Student: The target is a phosphopantetheine binding protein from Breoghania.

Target sequence: MTFIVDNWVSADLFFKDQAPENARLEDTAITTQETVIRVLEDVVGTKNLNADSRFLDIGGNSLNLVEVLKQLRAKTGAAPSPRIFFDKQASSVAAISAAIDAQLHTSELAETAG

Starting minibinder: SNERKLEEAIDFFVEDGASLEDFRPYLLDFARRAGPSEYIVRKFLRKFKKLRKEYIKRKLEEENN

Predicted starting complex, target first:
Amino acid sequence: MTFIVDNWVSADLFFKDQAPENARLEDTAITTQETVIRVLEDVVGTKNLNADSRFLDIGGNSLNLVEVLKQLRAKTGAAPSPRIFFDKQASSVAAISAAIDAQLHTSELAETAG
Amino acid sequence: SNERKLEEAIDFFVEDGASLEDFRPYLLDFARRAGPSEYIVRKFLRKFKKLRKEYIKRKLEEENN
């Protein structure tokens, strides 16, 4: 009784086993920008951020910046320069995300060129 | 304490390879919000410069070996 164990019946104990196979969709869902939004909302204590939200406008400051940077590095592998967070034009979610992607892309190019 | 937070920040930025120009606006904003005196700002600028210099020296020694 292997594959004919209806995944629906067994799934009552394991959330309908079918979900794990469909849960692979998570491998494609989270962008750098989405990660930045989640970190900022969590650390700064705000909601409803988007790509145009700016660090200083949403309550970001030096008291919470290091925690933001630590979480961004833990989740993406890169942390932008603290200077951009105090630059009104360069501190949007989109700009922060682009700075992270640029650092990660540079690391990939160095590895490929090596 | 705020001094402990500044020490953590210095270690983070030095290990990340930040320059003094990256650290200065952070420290100035911290000082305005946390209420440290000008003495504290000078103290931590000096500490950052020292630790960054030691980091760079260590990195150069690694390249020579």

Tutor: All structures and binding outcomes here are computed, and none is measured.

Student: What does Y26E+F30P do? In the binder's second helix, Tyr26 packs against the target's Ser62, Leu65, Val66 and Phe86, while Phe30 touches Ser62 and Leu63.

Tutor: The pair is predicted to weaken binding, and no reliable pose emerges. Glutamate brings charge to a largely nonpolar patch and proline tends to break helices, so either could be responsible.

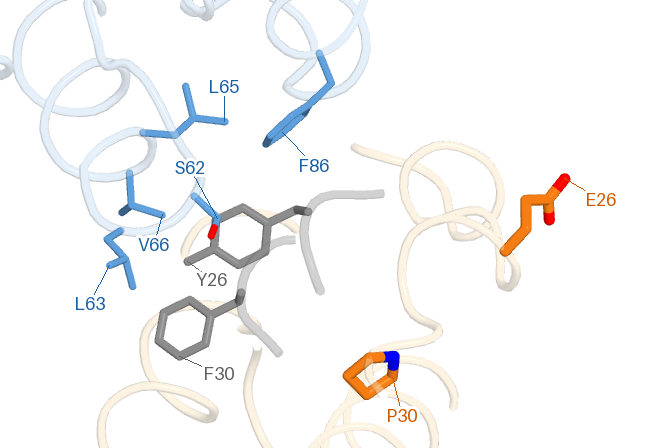
Y26E+F30P is overlaid on the earlier pose beside target Ser62, Leu63, Leu65, Val66 and Phe86, with old side chains gray, new ones orange and target residues blue. Each close-up shows one of several predicted models, with close polar atoms joined by dashes; the discussion ignores those that don't recur across predictions.

Student: And K53R? The binder's Lys53, in the third helix, has no steady target contact.

Tutor: Predicted binding is essentially unchanged, so the starting design remains the running best. Arginine keeps the positive charge and makes no lasting contact either.

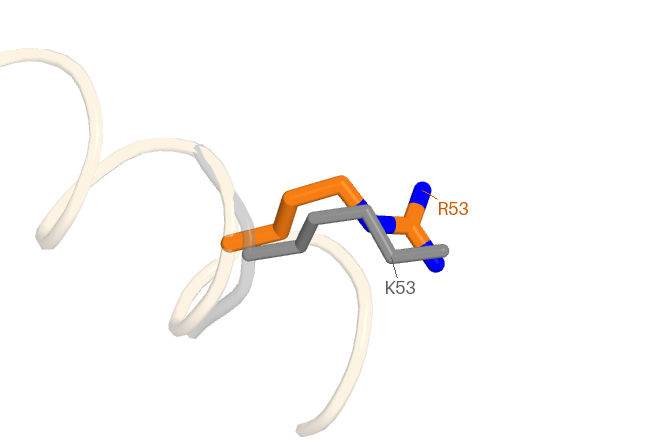
K53R is shown with no target residue close enough to draw.

Student: What about Y26V alone, replacing the ring that lies against the target's Ser62, Leu65, Val66 and Phe86?

Tutor: The modelled interface holds about level, and the substitution is not kept. Valine reaches only Phe86, and binder Phe30 stops packing on Ser62. However, the binder's Asn2 and Lys5 pick up target Leu63, and its Pro25 meets Phe86, which may compensate.

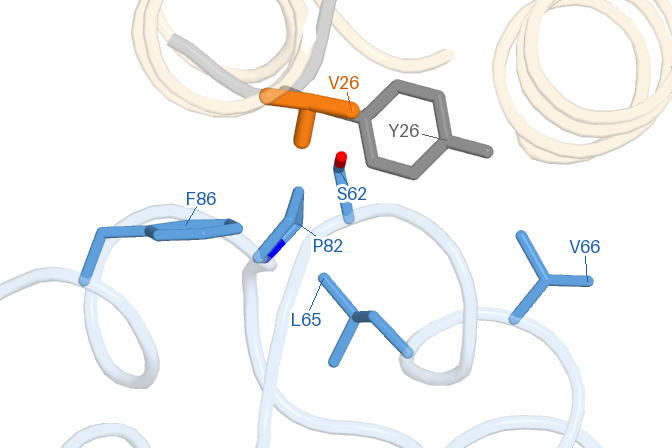
Y26V appears with target Ser62, Leu65, Val66, Pro82 and Phe86.

Student: How does Y26D fare, at that same ring?

Tutor: It is predicted to diminish binding, leaving no dependable pose. Since valine is tolerated, the smaller size alone seems an unlikely cause. More probably, a carboxylate gives up its surrounding water for little return beside the target's Leu65 and Phe86.

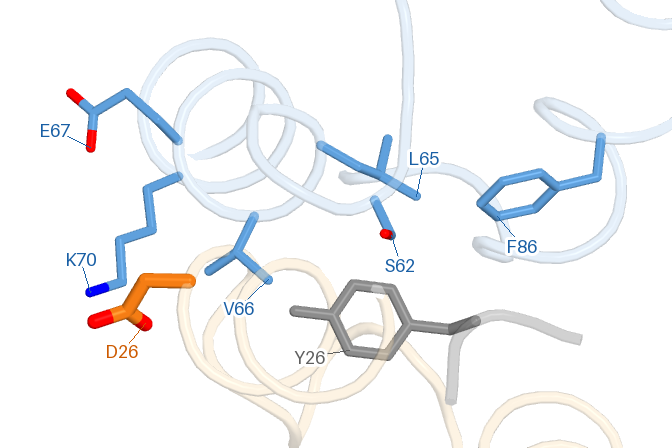
Y26D is overlaid on the earlier pose near target Ser62, Leu65, Val66, Glu67, Lys70 and Phe86.

Student: What happens with F13V+D22T+D29N? The binder's Phe13, in the first helix, touches target Val66, Leu69 and Pro82. In the second helix, Asp22 hydrogen-bonds to target Ser81, and Asp29 to Ser62.

Tutor: The modelled interface deteriorates, and the binder's placement becomes uncertain. The variant shrinks a hydrophobic side chain and neutralizes two hydrogen-bonding acids, but their effects cannot be separated.

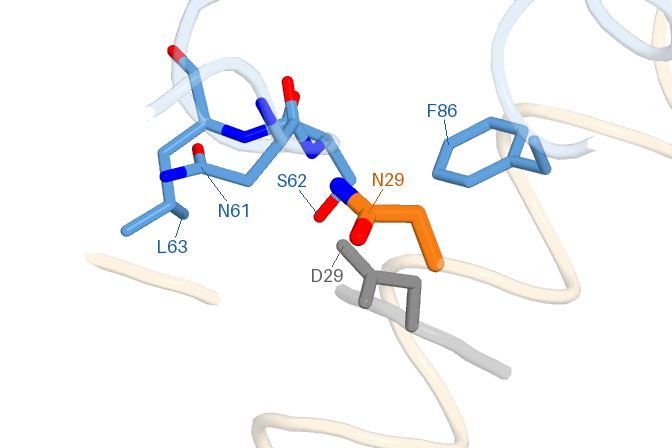
D29N is overlaid on the earlier pose by target Asn61, Ser62, Leu63 and Phe86.

Student: And F12K+D16S+R33K? The binder's Phe12 rests on target Leu69 and Lys70, its Asp16 forms a salt bridge with Arg73, and its Arg33 touches Asn61.

Tutor: Together they are predicted to weaken binding, with no trustworthy pose. Adding a lysine and removing an acid near the target's Lys70 and Arg73 plausibly trades attraction for repulsion.

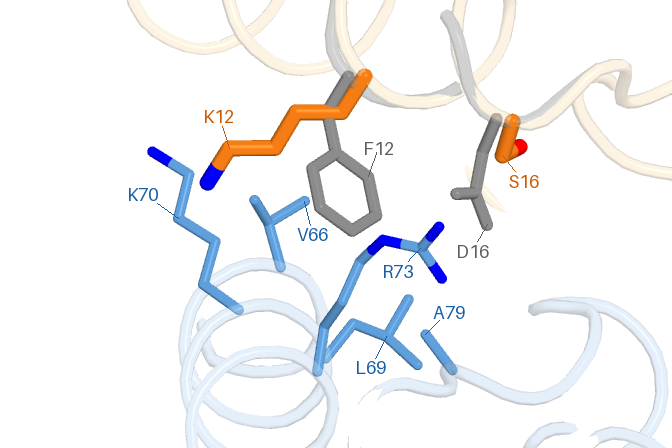
F12K+D16S is overlaid on the earlier pose among target Val66, Leu69, Lys70, Arg73 and Ala79.

Student: Y26K puts a positive charge where tyrosine meets the target's Leu65, Val66 and Phe86. What follows?

Tutor: The modelled interface deteriorates, and no pose is convincing. Both aspartate and lysine now compare poorly with valine, suggesting that this patch disfavors charge of either sign.

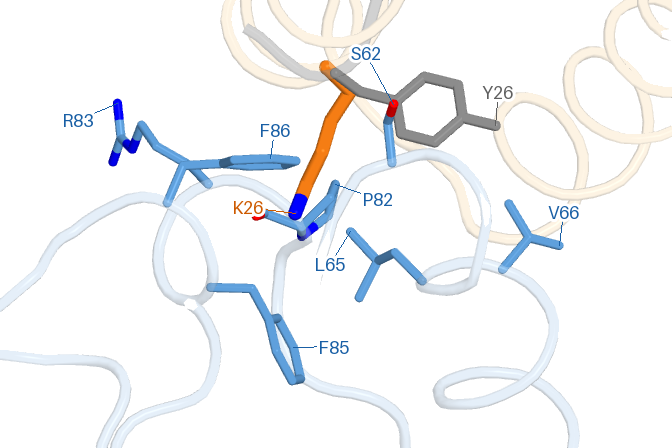
Y26K is overlaid on the earlier pose near target Ser62, Leu65, Val66, Pro82, Arg83, Phe85 and Phe86.

Student: What of D29F+F44H+L51K? The binder's Asp29 hydrogen-bonds to target Ser62 and touches Phe86. Its Phe44 and Leu51, in the third helix, have no steady target contacts.

Tutor: This variant is predicted to strengthen binding and becomes the running best. Phe29 packs on target Asn61 and Ser62 without the hydrogen bonds, while His44 and Lys51 stay out of contact. The first helix changes partners: binder Asp16 leaves target Arg73 for Ser81, Phe12 gains Ala79, and Phe13 loses Val66 and Leu69. That rearrangement may help, though no single substitution can be credited.

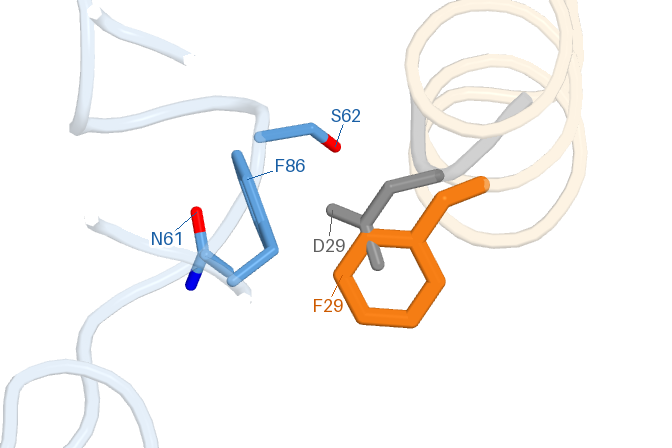
D29F appears beside target Asn61, Ser62 and Phe86.

Student: How about A9V+D16E, in the first helix? The binder's Ala9 grazes target Val66. Its Asp16 now hydrogen-bonds to Ser81 and the Arg83 backbone, and forms a salt bridge with Arg83.

Tutor: These are predicted to diminish binding sharply, and no reliable pose remains. Glutamate keeps the charge but may be too long for that network, or valine may crowd the interface.

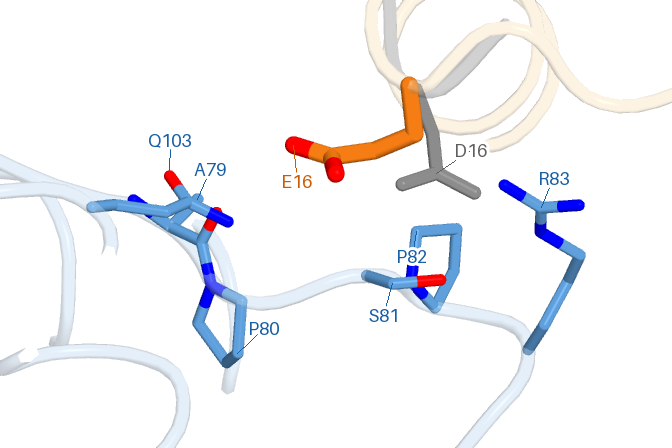
D16E is overlaid on the earlier pose near target Ala79, Pro80, Ser81, Pro82, Arg83 and Gln103.

Student: And D16R+A18M+F29H? The binder's Asp16 and its loop residue Ala18 both contact target Arg83, while Phe29 lies against Asn61 and Ser62.

Tutor: The modelled interface deteriorates badly, with the binder's position unresolved. Reversing a salt bridge partner's charge next to Arg83 is a likely cause, although the other substitutions may contribute.

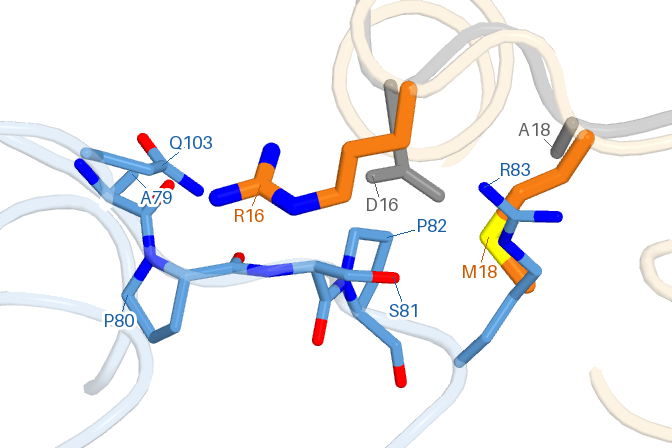
D16R+A18M is overlaid on the earlier pose beside target Ala79, Pro80, Ser81, Pro82, Arg83 and Gln103.

Student: What does A9S+A18Y+Y26N do? Binder Ala9 brushes target Val66, Ala18 touches Arg83, and Tyr26 packs on Leu65 and Phe86 while hydrogen-bonding to the Ser62 backbone.

Tutor: It is predicted to weaken binding greatly, and gives no credible pose. Asparagine probably covers the nonpolar patch poorly, and tyrosine may be too bulky for the binder's loop.

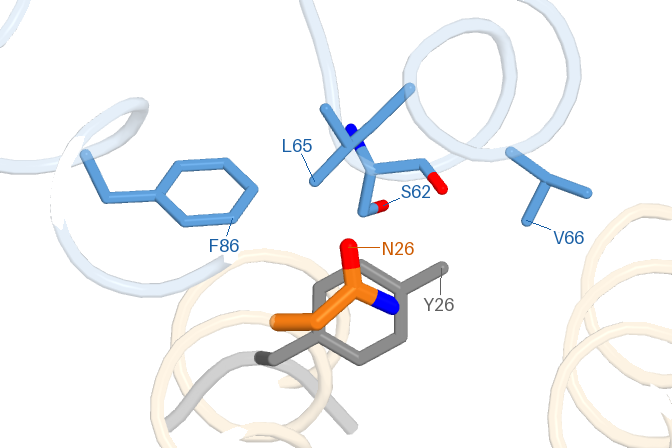
Y26N appears with target Ser62, Leu65, Val66 and Phe86.

Student: What about K5T+F29D? The binder's Lys5, in the first helix, only skims target Leu63 and Val66, and Phe29 packs on Asn61 and Ser62.

Tutor: The pair is predicted to boost binding substantially, making it the running best. Thr5 packs on Val66, and the restored Asp29 again hydrogen-bonds to Ser62 and touches Phe86. Threonine's short branch may suit Val66, and aspartate complements a serine hydroxyl, but their shares are unknown. The earlier gain evidently does not need Phe29 to persist.

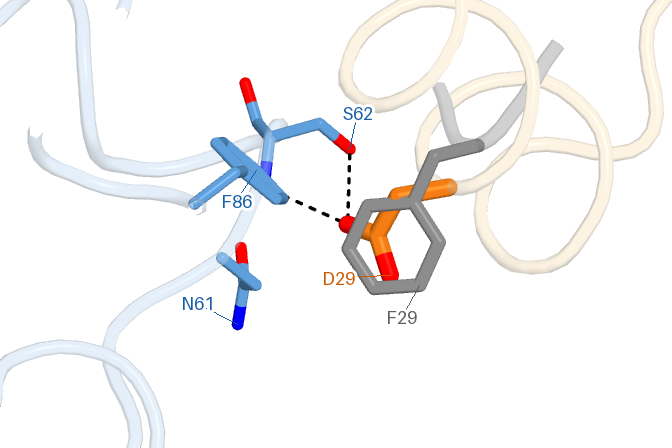
F29D is shown next to target Asn61, Ser62 and Phe86.

Student: And P36L? The binder's Pro36 sits in a loop, with no steady target contact.

Tutor: The modelled interface improves markedly, and this becomes the running best. Leu36 makes no lasting contact either, and binder Asp29 loses its contacts with target Phe86 and the Ser62 backbone. The contacts do not explain the gain; a change in the loop's shape is one possibility.

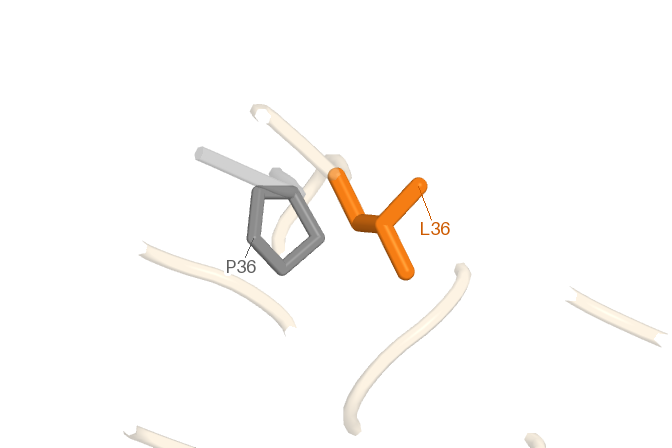
P36L is shown with no target residue within drawing range.

Student: How does F13Y+D22K+Y26H fare? Binder Phe13 now packs on target Pro82 and Arg83, Asp22 forms a salt bridge with Arg83, and Tyr26 covers Ser62, Leu65 and Phe86.

Tutor: A large loss of binding is predicted. The binder adopts a different pose, in which none of the three new residues holds a steady contact. Lysine could repel Arg83, and the more polar rings may suit the original site less well.

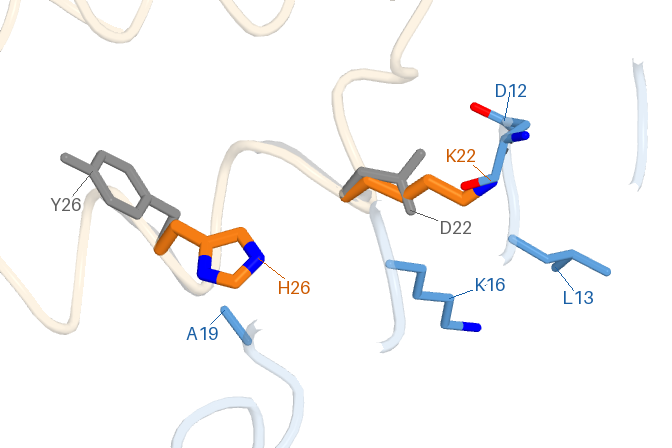
Y26H+D22K is shown with the old binder laid onto the new pose, near the target's Asp12, Leu13, Lys16 and Ala19.

Student: What about A18E+A34Y? The binder's Ala18 touches target Arg83, and its Ala34, in the second helix, just reaches Leu63.

Tutor: The modelled interface deteriorates severely. Glu18 hydrogen-bonds to target Ser81 and Tyr34 packs on Leu63, but binder Asp16 loses both its salt bridge and its backbone hydrogen bond to Arg83. The new contacts seem a poor exchange for those.

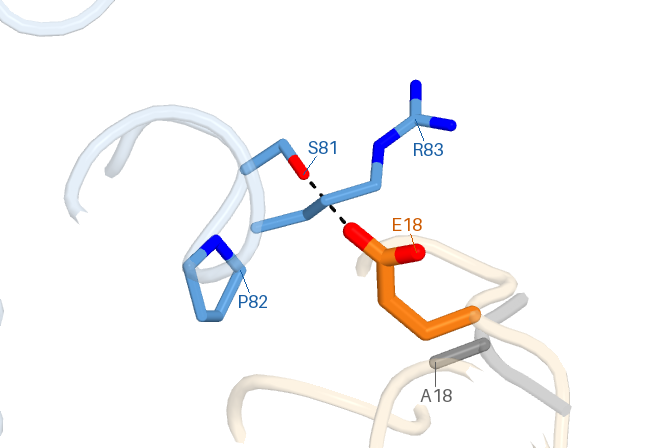
A18E appears beside target Ser81, Pro82 and Arg83.

Student: And E8R+D22E+F30W? Binder Glu8, in the first helix, touches target Val66 and forms a salt bridge with Lys70. Asp22 pairs with Arg83, and Phe30 packs on Ser62 and Leu63.

Tutor: This variant is predicted to diminish binding. Glu22 and Trp30 preserve their predecessors' contacts. Arg8 still touches Val66 but puts a positive charge near Lys70, which binder Phe12 also stops touching. That points toward the charge reversal, without isolating it.

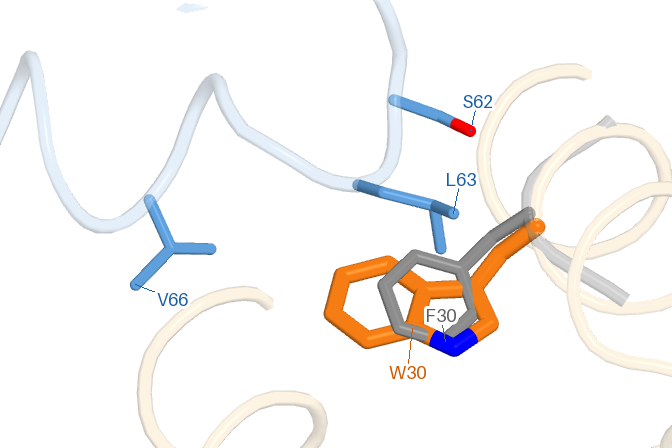
F30W is shown with target Ser62, Leu63 and Val66.

Student: What happens with E8R+F12E+D29T? Binder Glu8 pairs with target Lys70, Phe12 packs on Leu69, Lys70, Arg73 and Ala79, and Asp29 hydrogen-bonds to Ser62.

Tutor: It is predicted to weaken binding considerably. The pose changes, and none of the new side chains finds a steady partner. Losing a salt bridge, an aromatic anchor and a hydrogen bond together probably leaves too little to hold the original site.

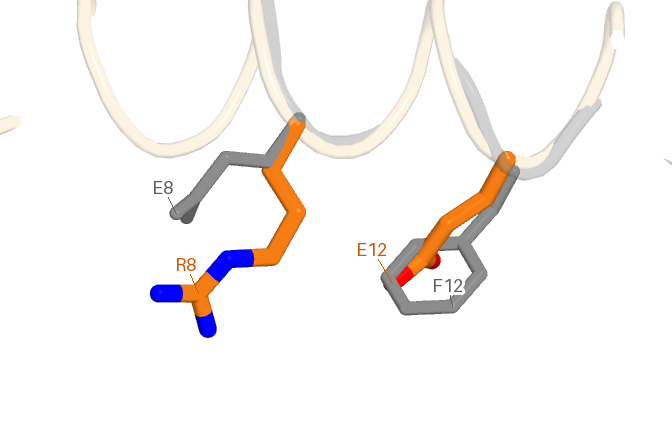
F12E+E8R is shown with the old binder laid onto the new pose and no target residue close enough to draw.

Student: And F12Y+F13N+A34R? Binder Phe12 lies against target Leu69, Lys70, Arg73 and Ala79, Phe13 against Pro82 and Arg83, and Ala34 at the edge of Leu63.

Tutor: The modelled interface deteriorates steeply, with no dependable pose. Each substitution adds polarity to a packing contact. Losing the Phe13 ring may matter most, but that is an inference.

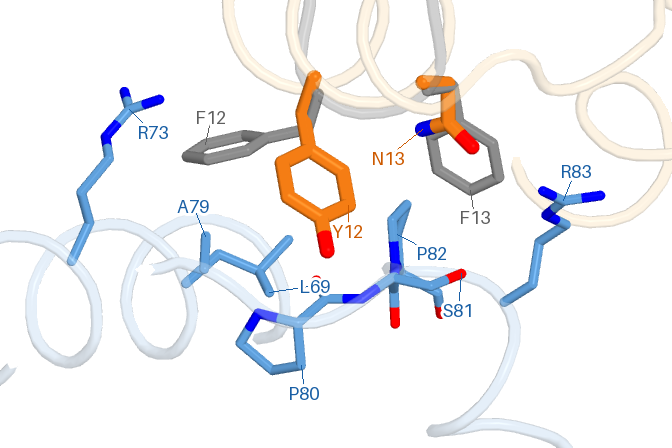
F12Y+F13N is overlaid on the earlier pose among target Leu69, Arg73, Ala79, Pro80, Ser81, Pro82 and Arg83.

Student: Which design is best overall?

Tutor: The one carrying K5T+P36L+F44H+L51K, with position 29 back to aspartate. Its interface is modelled with confidence, and it is predicted to bind far more strongly than the starting design.

Final sequence: SNERTLEEAIDFFVEDGASLEDFRPYLLDFARRAGLSEYIVRKHLRKFKKKRKEYIKRKLEEENN

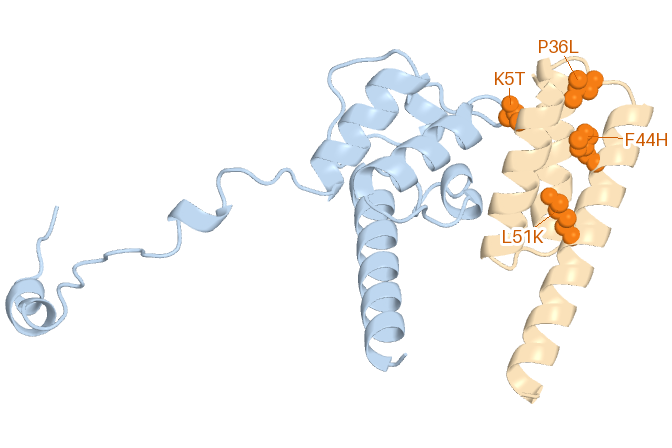
The final complex shows the target in pale blue, the binder in pale orange and side chains that differ from the start as orange spheres.

Student: What does this target want from a binder?

Tutor: The predictions favor hydrophobic packing flanked by acids, mostly from the binder's first two helices. Binder Phe12 covers target Leu69 and Ala79, Phe13 meets Pro82, and Phe30 meets Leu63. Position 26, facing Leu65 and Phe86, suits tyrosine and tolerates valine in the starting design.

Around these, binder Glu8 pairs with target Lys70, Glu15 with Arg73, and Asp16 and Asp22 with Arg83. Asp29 hydrogen-bonds to Ser62, Thr5 packs on Val66, and Arg33 touches Asn61 and Leu63. Leucine is favored over proline at binder position 36, despite lacking steady contact.

The clearest thing to avoid is charge at position 26. From combined substitutions, and so less certainly, the predictions also disfavor positive charge facing the target's basic residues, polar replacements for Phe12 and Phe13, and larger side chains at binder positions 9, 16, 18 and 34.